Biochemist: The target is a DUF1664 domain-containing protein from Oryza barthii, possibly just one domain of it: MPPDLTSTTWPVSTTSRIPASHHPVPLRPPSSTVCRRRISFLPFITEGHLYLQKMKLCGINALKNSMILFYFSLVGDLKEVVVHIQRDIKTVGDSMSIKMQYLQSTANDIANVVGKSLENHMQLLDGQSKAMVSLINL

The starting design is an 82-residue minibinder: DDDDDDDENKKKFKKMKKLAAKIVKNIVITLKSIKKILKLIDEGGDDADLDKIIKLWDIAEKAAKQVLKNKKKFKKTKKKIN

Predicted complex (target, then binder):
């Protein structure tokens, strides 16, 4: 299932609007034009040095949420690559009467790794949300 | 007769399987490296070890570029199979 470029890019950053006053005055790059650009896999895959330059300009912690969103987008893109490869191998293998068990097992292994990475990051995000709720209640 | 076409298609399919294995390997490297970067940022915040982050990013970028290159070769090899 590819990440849909036309739908919301996970408005996680937007949902933090309520505690906006909890963010002290941002770094003086005004409007954060450099830091606000949507992160996609393209800069990572083709222009990774520009992403690193953004880290230097905006500070590492300021890009944390953008990096998490980029990671989820990248996971989605890489999962799609695996799905297409698995489908193509099956199609060609069926046409050639070649057993595909080995390659399907490998694709299942990578799907498990991707799923585990997503689960770990969802647990991290959930832990951040629970910590914020606990602080609010105190 | 037509056995030469079958042998050529078997060689191309074997190449497809090798490319798929390389793609999977580099996907794992890419994801593991980015996960390590996120861990470093989470642990260190603005004091995170930037030199280590840059090295991990370079590893992830190189692996992701290999995914794209091998994906292109995979598609080309598939198209050559009739």
């Amino acid at each position: 299932m590819p990440p849909d470029l036309t739908s919301t890019t996970w408005p996680v950053s937007t949902t933090s609007r309520i505690p906006a006053s909890h963010h002290p005055v941002p770094l003086r790059p005004p409007s954060s034009t450099v830091c606000r650009r949507r992160i996609s896999f393209l800069p990572f895959i083709t222009e990774g040095h520009l992403y690193l330059q953004k880290m230097k300009l905006c500070g590492i912690n300021a890009l944390k949420n953008s990096m998490i969103l980029f990671y989820f987008s990248l996971v989605g893109d890489l999962k799609e690559v695996v799905v297409h490869i698995q489908r193509d191998i099956k199609t060609v293998g069926d046409s050639m009467s070649i057993k595909m068990q080995y390659l399907q097992s490998t694709a299942n292994d990578i799907a498990n790794v991707v799923g585990k990475s997503l689960e770990n990051h969802m647990q991290l995000l959930d832990g951040q949300s629970k910590a914020m709720v606990s602080l609010i209640n105190l | 007769d037509d056995d030469d076409d079958d042998d050529e298609n078997k060689k191309k399919f074997k190449k497809m399987k090798k490319l798929a294995a390389k793609i999977v390997k580099n996907i794992v490297i890419t994801l593991k490296s980015i996960k390590k970067i996120l861990k470093l940022i989470d642990e260190g915040g603005d004091d995170a070890d930037l030199d280590k982050i840059i090295k991990l990013w370079d590893i992830a970028e190189k692996a992701a570029k290999q995914v794209l290159k091998n994906k292109k070769k995979f598609k080309k090899t598939k198209k050559k199979i009739n």

How does it sit?

Structural biologist: Its two helices lie along a helical, largely hydrophobic stretch of the target, from around F44 to M96. All the structures and outcomes here are computed predictions, and real binding may differ. Replacements are always in the binder, and the residues they touch are the target's.

Biochemist: The first trial combines F13W, D46E and K78I. What do the original residues do?

Structural biologist: F13, in the first helix, rests against the target's I89, V92, G93, M96 and I98. The loop residue D46 hydrogen-bonds to the backbone of N61, and K78, in the second helix, touches V92 and forms a salt bridge with D88. Predicted affinity falls sharply, and the variant cannot be placed reliably. Isoleucine cannot form that salt bridge and tryptophan may be too bulky, but the effects are inseparable.

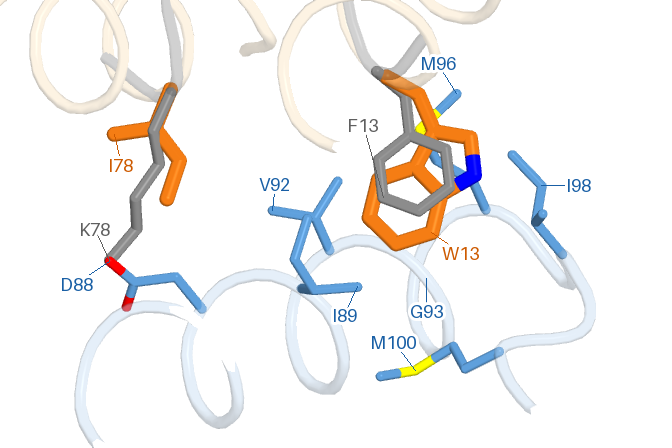
F13W and K78I, overlaid on the earlier pose near target D88, I89 and V92, with old side chains gray, new ones orange and target residues blue. Here and below, any dashes link polar atoms that lie close in one sampled model; the text counts only contacts that most of the models share.

Biochemist: What about K10L, I34V and E61Q?

Structural biologist: K10 touches M96, I34 meets F44, M67 and Y71, and E61 only grazes F44, I45, G48 and H49. The trio is predicted to strengthen binding and becomes the baseline, the best design so far, on which further trials build. The pose shifts: L10 keeps M96, V34 meets F70 and Y71, and Q61 hydrogen-bonds to the backbone of F44 and I45. Removing charges beside hydrophobic surface may help, though no single replacement can take the credit.

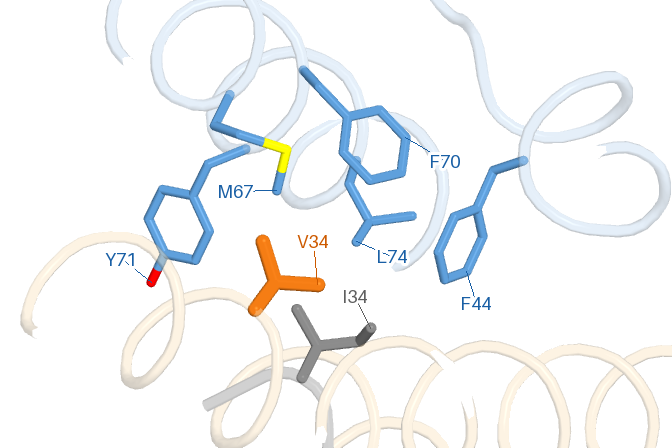
I34V with target F44, M67, F70 and Y71.

Biochemist: And F13Y alone?

Structural biologist: F13 now covers I89, V92, G93 and M96. Predicted affinity is essentially unchanged, so phenylalanine stays. Tyrosine keeps those contacts and adds a hydrogen bond to the backbone of I89, which may merely repay the cost of taking its hydroxyl out of water.

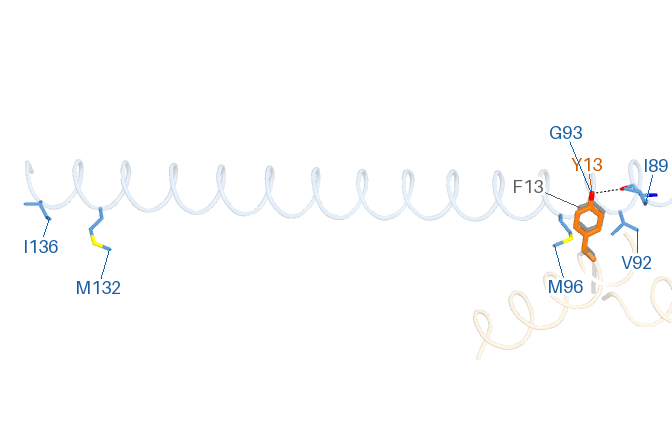
F13Y with target I89, V92, G93 and M96.

Biochemist: Next come F13D, T30D and D46E.

Structural biologist: F13 sits on that same patch, T30 touches L78, and D46 just brushes I60. The variant is predicted to bind far more weakly, and no dependable pose emerges. A likely reason is that both aspartates put charge against hydrophobic surface.

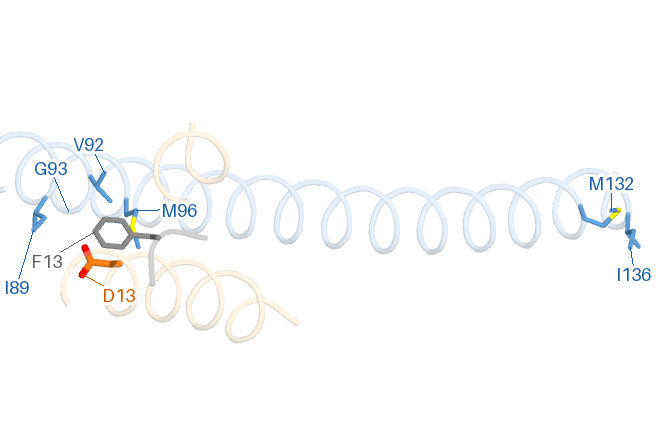
F13D with target I89, V92 and M96.

Biochemist: How do I27L, I54F and A60S fare?

Structural biologist: I27 lies against L78 and V81, I54 against H49, and A60 against F44. Predicted affinity holds steady, and the baseline stands. L27 and S60 keep the same partners, while F54 also reaches L52 and Q53. The binder's Q61 loses its packing against I45, so gains and losses may cancel.

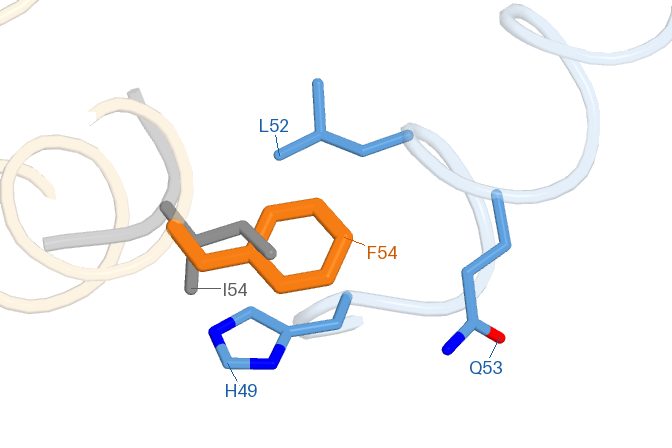
I54F with target H49, L52 and Q53.

Biochemist: What happens with I23L, L31M and K71L?

Structural biologist: I23 touches I85, L31 touches the target's L74, V75 and L78, and K71 touches V81. Predicted binding is about the same, so none is kept. L23 and L71 retain their partners, and M31 trades L74 for Y71 and L125. Hydrophobic side chains of similar size seem tolerated here.

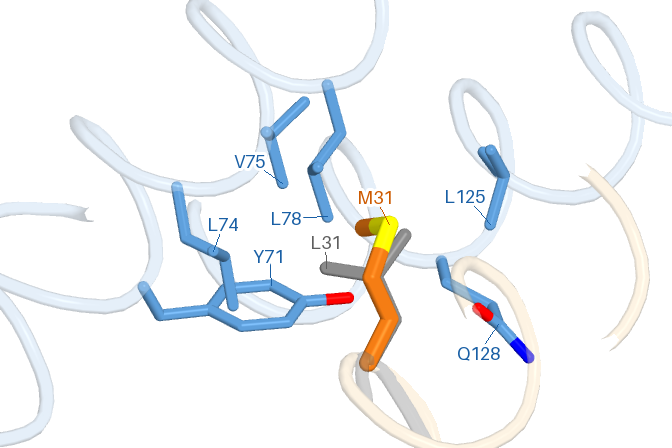
L31M with target Y71, L74, V75, L78 and L125, the old binder overlaid on the new pose.

Biochemist: Take F13M, T30L and N82W.

Structural biologist: F13 covers its patch from I89 to M96, T30 meets L78, and the backbone of the terminal N82 hydrogen-bonds to K99. These are predicted to weaken binding greatly. M13 loses G93, L30 adds the target's L74, and W82 lies on T91 and S95 instead of bonding to K99. Losing the flat ring at 13 may matter, but the contacts hardly explain so large a drop.

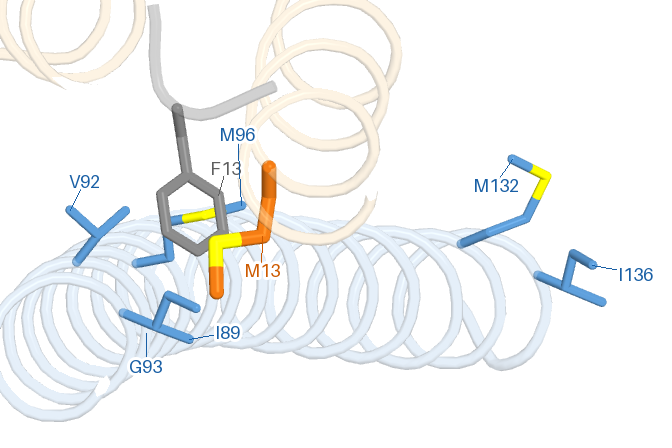
F13M with target I89, V92, G93 and M96.

Biochemist: And I27M, W57M and A64W?

Structural biologist: I27 touches L78 and V81. In the second helix, W57 spans I39, F44, G48, L52 and M67, and A64 faces F41 and F44. Predicted affinity falls. In a shifted pose, M27 keeps its partners, M57 loses I39 and M67, and W64 meets I45 and the target's L74 instead. Methionine probably underfills one site while tryptophan crowds the other.

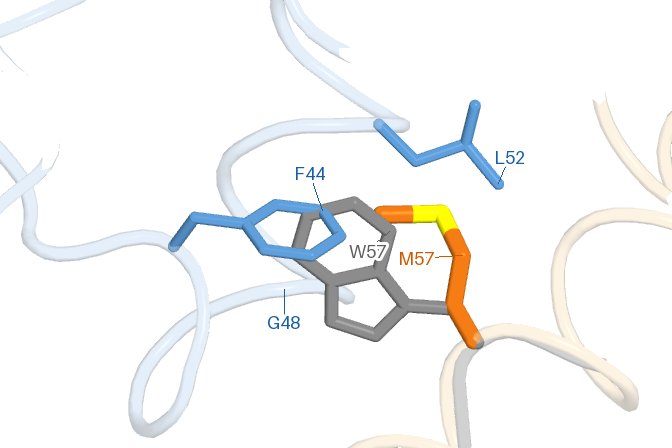
W57M with target F44, G48 and L52, the old binder overlaid on the new pose.

Biochemist: What does L50M do by itself?

Structural biologist: L50, early in the second helix, touches K56. The variant is predicted to bind more tightly and becomes the baseline. M50 keeps K56 and also reaches L63, while the binder's W57 picks up H49. The longer, flexible side chain probably reaches hydrophobic surface that leucine cannot.

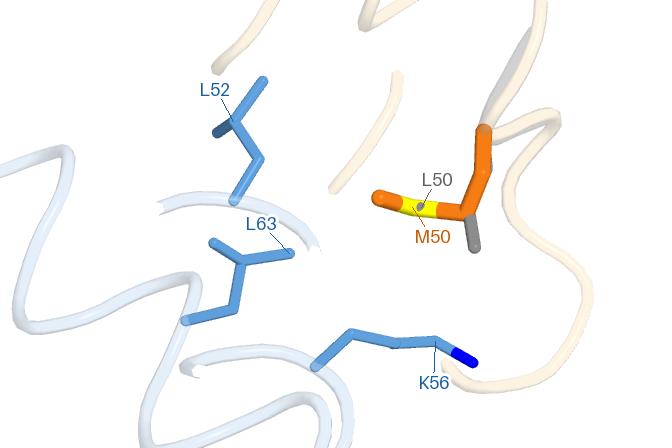
L50M with target L52, K56 and L63.

Biochemist: How about I27W, I54L and A64L?

Structural biologist: I27 rests on L78 and V81, I54 on H49, and A64 on F41, F44 and I45. The set is predicted to weaken binding. W27 adds F41, D77 and a hydrogen bond to the target's L74 backbone, L54 adds L52 and a backbone hydrogen bond to H49, and L64 keeps its partners. But the binder's T30 and L31 both lose L78, so the added bulk may prop the surfaces apart.

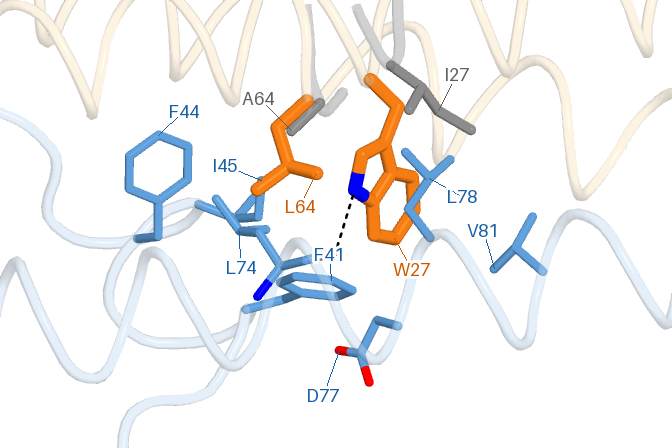
I27W and A64L with target F41, F44, I45, D77, L78 and V81.

Biochemist: Then L38I, Q61L and F74L?

Structural biologist: L38 touches M67, I68 and Y71. Q61 lies against F44 and I45 and hydrogen-bonds to their backbone, and F74 covers I85, D88 and I89. Predicted affinity rises, and all three enter the baseline. I38 keeps its partners, and the binder's L74 retains only I85. L61 gives up the hydrogen bonds but spreads over F44, I45, G48 and H49, while the binder's V67 and L68 gain F41 and L42. Closer hydrophobic packing there is a plausible cause, though no trial isolates it.

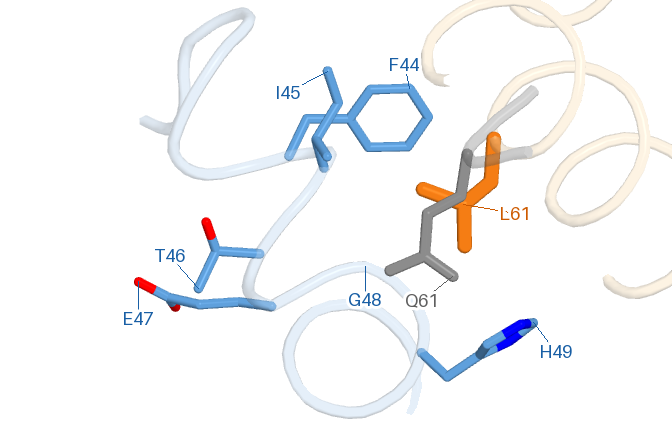
Q61L with target F44, I45, G48 and H49.

Biochemist: What follows from D42N, A64E and L74M?

Structural biologist: D42 forms a salt bridge with the target's K64, the binder's A64 faces F41, F44 and I45, and its L74 touches I85. Predicted affinity falls steeply. N42 makes a hydrogen bond in place of the salt bridge, E64 keeps only F44, and M74 adds I89. Breaking a charge pair and pushing a carboxylate into a hydrophobic patch could both be costly.

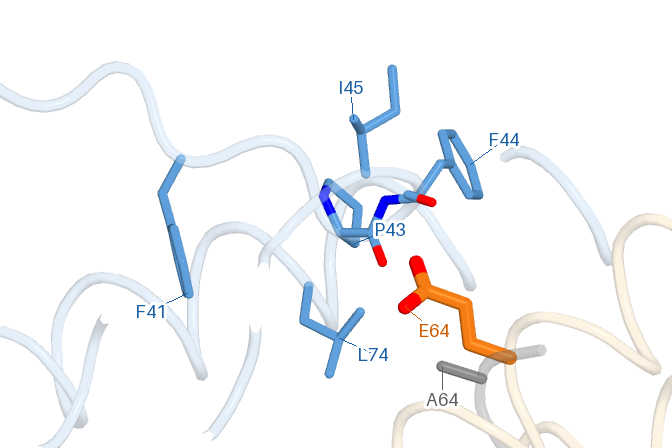
A64E with target F41, F44 and I45.

Biochemist: And K17Y, I41V and G45T?

Structural biologist: K17 skims I89, I41 meets I60, L63 and K64, and the loop's G45 is in faint contact with I60. This variant is predicted to bind more weakly. Each new residue has the same partners, so the cause is unclear. Elsewhere the binder's M50 loses L63 and its D58 loses a hydrogen bond to H49, perhaps because the smaller valine or a stiffer loop alters the fit.

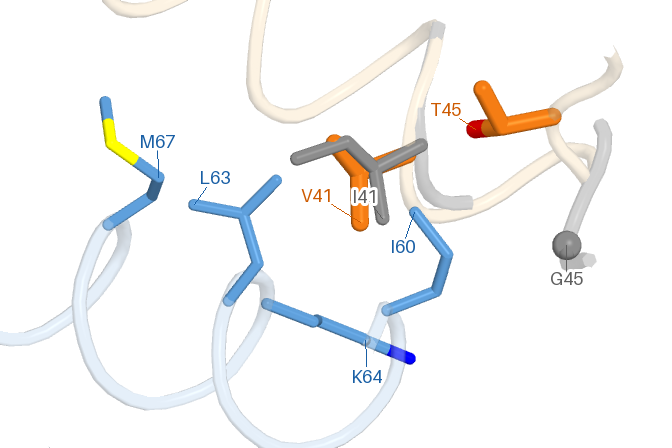
I41V and G45T with target I60, L63 and K64.

Biochemist: Consider F13H, V67F and K78R.

Structural biologist: F13 occupies its usual patch, V67 touches F41, and K78 meets V92 and pairs with D88. They are predicted to weaken binding substantially. The pose moves, H13 holds only V92, and R78 keeps the salt bridge but loses V92. F67 adds V81, yet the binder's A64 loses F44. Histidine may be too polar to stand in for phenylalanine.

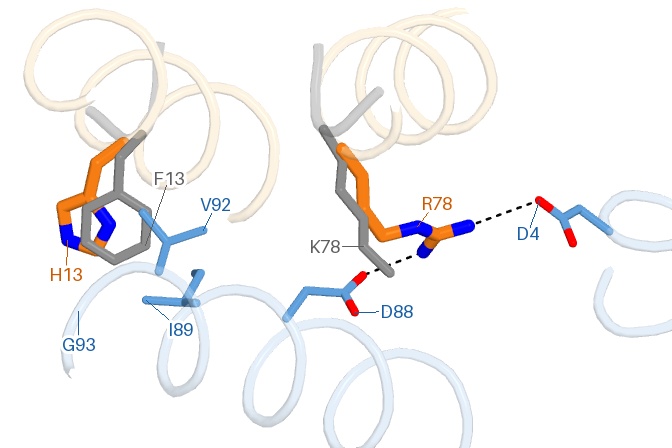
F13H and K78R with target D88, I89 and V92, the old binder overlaid on the new pose.

Biochemist: What of F13L, I23S and A64L?

Structural biologist: F13 spans I89 to M96, I23 touches I85, and A64 faces F41, F44 and I45. Predicted affinity drops a long way. L13 keeps only V92 and picks up L103, S23 scarcely reaches I85, and L64 trades F44 for the target's L74. Thinner packing along the first helix and crowding at 64 may both contribute.

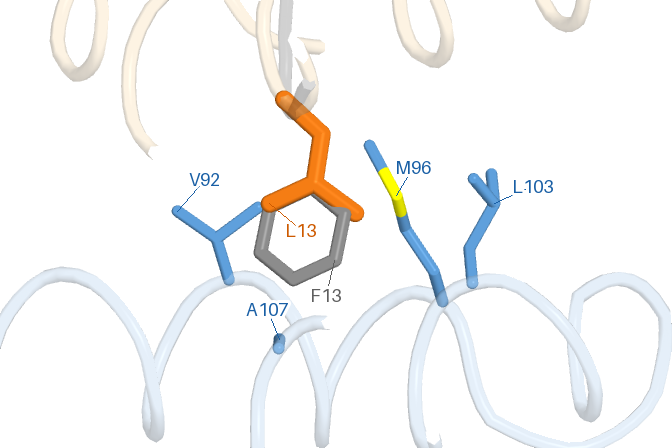
F13L with target V92, M96 and L103, the old binder overlaid on the new pose.

Biochemist: And L31W on its own?

Structural biologist: L31 nestles among the target's Y71, L74, V75 and L78. The replacement is predicted to weaken binding. W31 loses Y71 and reaches H121. Since methionine seemed tolerated, the site probably takes a flexible aliphatic chain more easily than a broad, rigid ring.

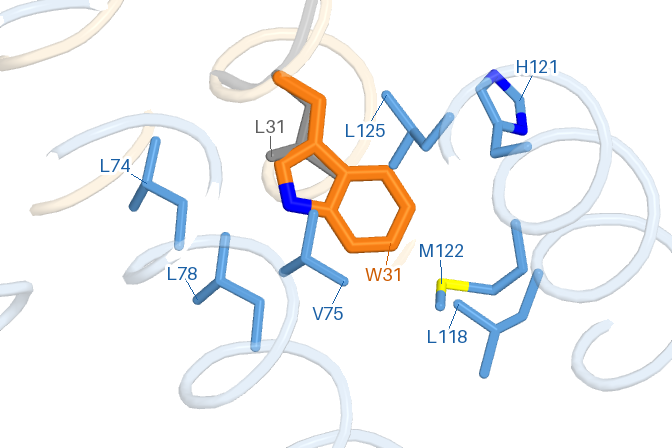
L31W with target L74, V75, L78 and H121, the old binder overlaid on the new pose.

Biochemist: How do F13T, I23L and L61V turn out?

Structural biologist: F13 covers the patch around V92, I23 touches I85, and L61 lies across F44, I45, G48 and H49. The variant is predicted to bind much more weakly. The pose shifts, T13 only grazes V92, L23 moves to V81, and V61 keeps just I45. I23L seemed tolerated earlier, so the shortened side chains at 13 and 61 are the likelier causes.

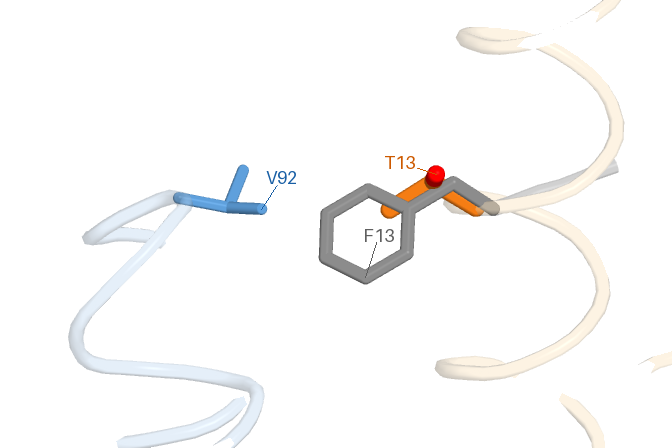
F13T with target V92, the old binder overlaid on the new pose.

Biochemist: What about D6N, A60I and K78P?

Structural biologist: D6 brushes K99, A60 touches F44, and K78 meets D88 and V92. There is a large fall in predicted affinity. N6 touches L103 and I60 of the binder keeps F44, but P78 makes no lasting contact. Proline removes the salt bridge and probably distorts the helix, while extra bulk at 60 may explain why the binder's W57 loses G48.

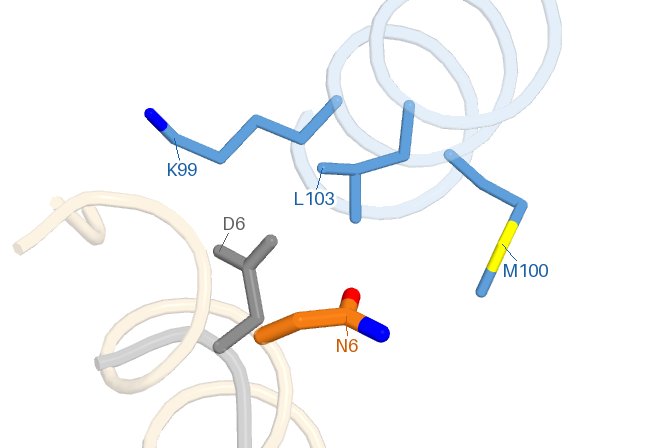
D6N with target K99, M100 and L103.

Biochemist: And L10M?

Structural biologist: L10 touches M96. Predicted affinity is about level, so leucine stays. M10 makes only glancing contact with M96, which suggests that this contact contributes little.

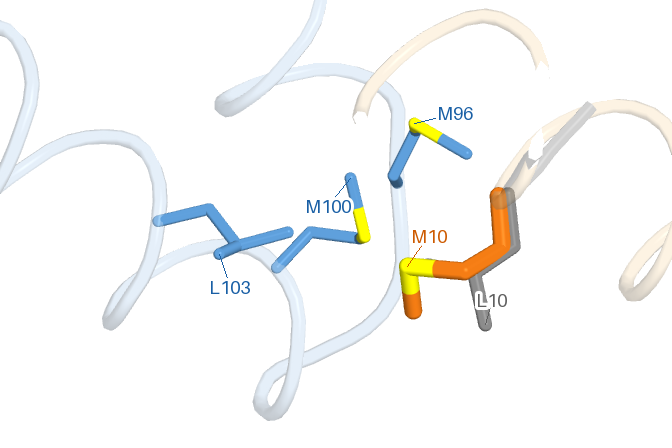
L10M with target M96, M100 and L103, the old binder overlaid on the new pose.

Biochemist: Which design comes out best overall?

Structural biologist: The one carrying K10L, I34V, L38I, L50M, E61L (by way of glutamine) and F74L. It is predicted to bind far more tightly than the start, with a confidently modelled interface: DDDDDDDENLKKFKKMKKLAAKIVKNIVITLKSVKKIIKLIDEGGDDADMDKIIKLWDIALKAAKQVLKNKKKLKKTKKKIN

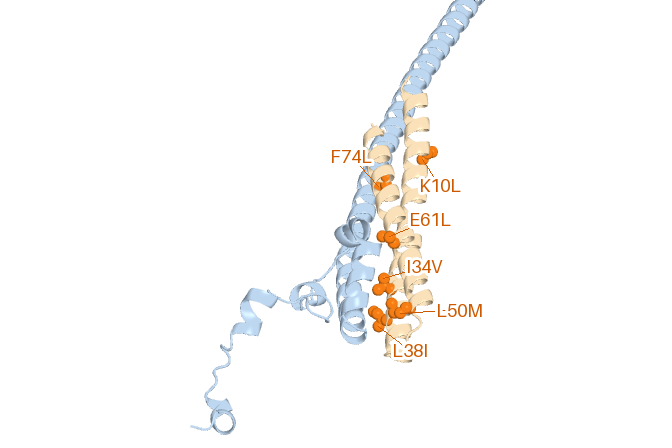
The final complex, with the target pale blue, the binder pale orange and side chains that differ from the start as orange spheres.

Biochemist: So what does this target want from a binder?

Structural biologist: The predictions favor a long, closely fitted hydrophobic face. On the binder's first helix, that means phenylalanine or tyrosine at 13, against the target's I89 to M96, and moderate aliphatic side chains at 23, 27, 31, 34, 38 and 41. On the second, they favor methionine at 50 reaching L63, tryptophan at 57, leucine at 61 across F44 to H49, and small residues at 60 and 64. They also favor keeping the salt bridges from binder D42 to target K64 and from binder K78 to target D88.

They disfavor tryptophan at 31 and, less certainly because those replacements came in groups, other residues tried at 13, a large ring at 27, bulk at 64, charge against hydrophobic patches and proline in the helix.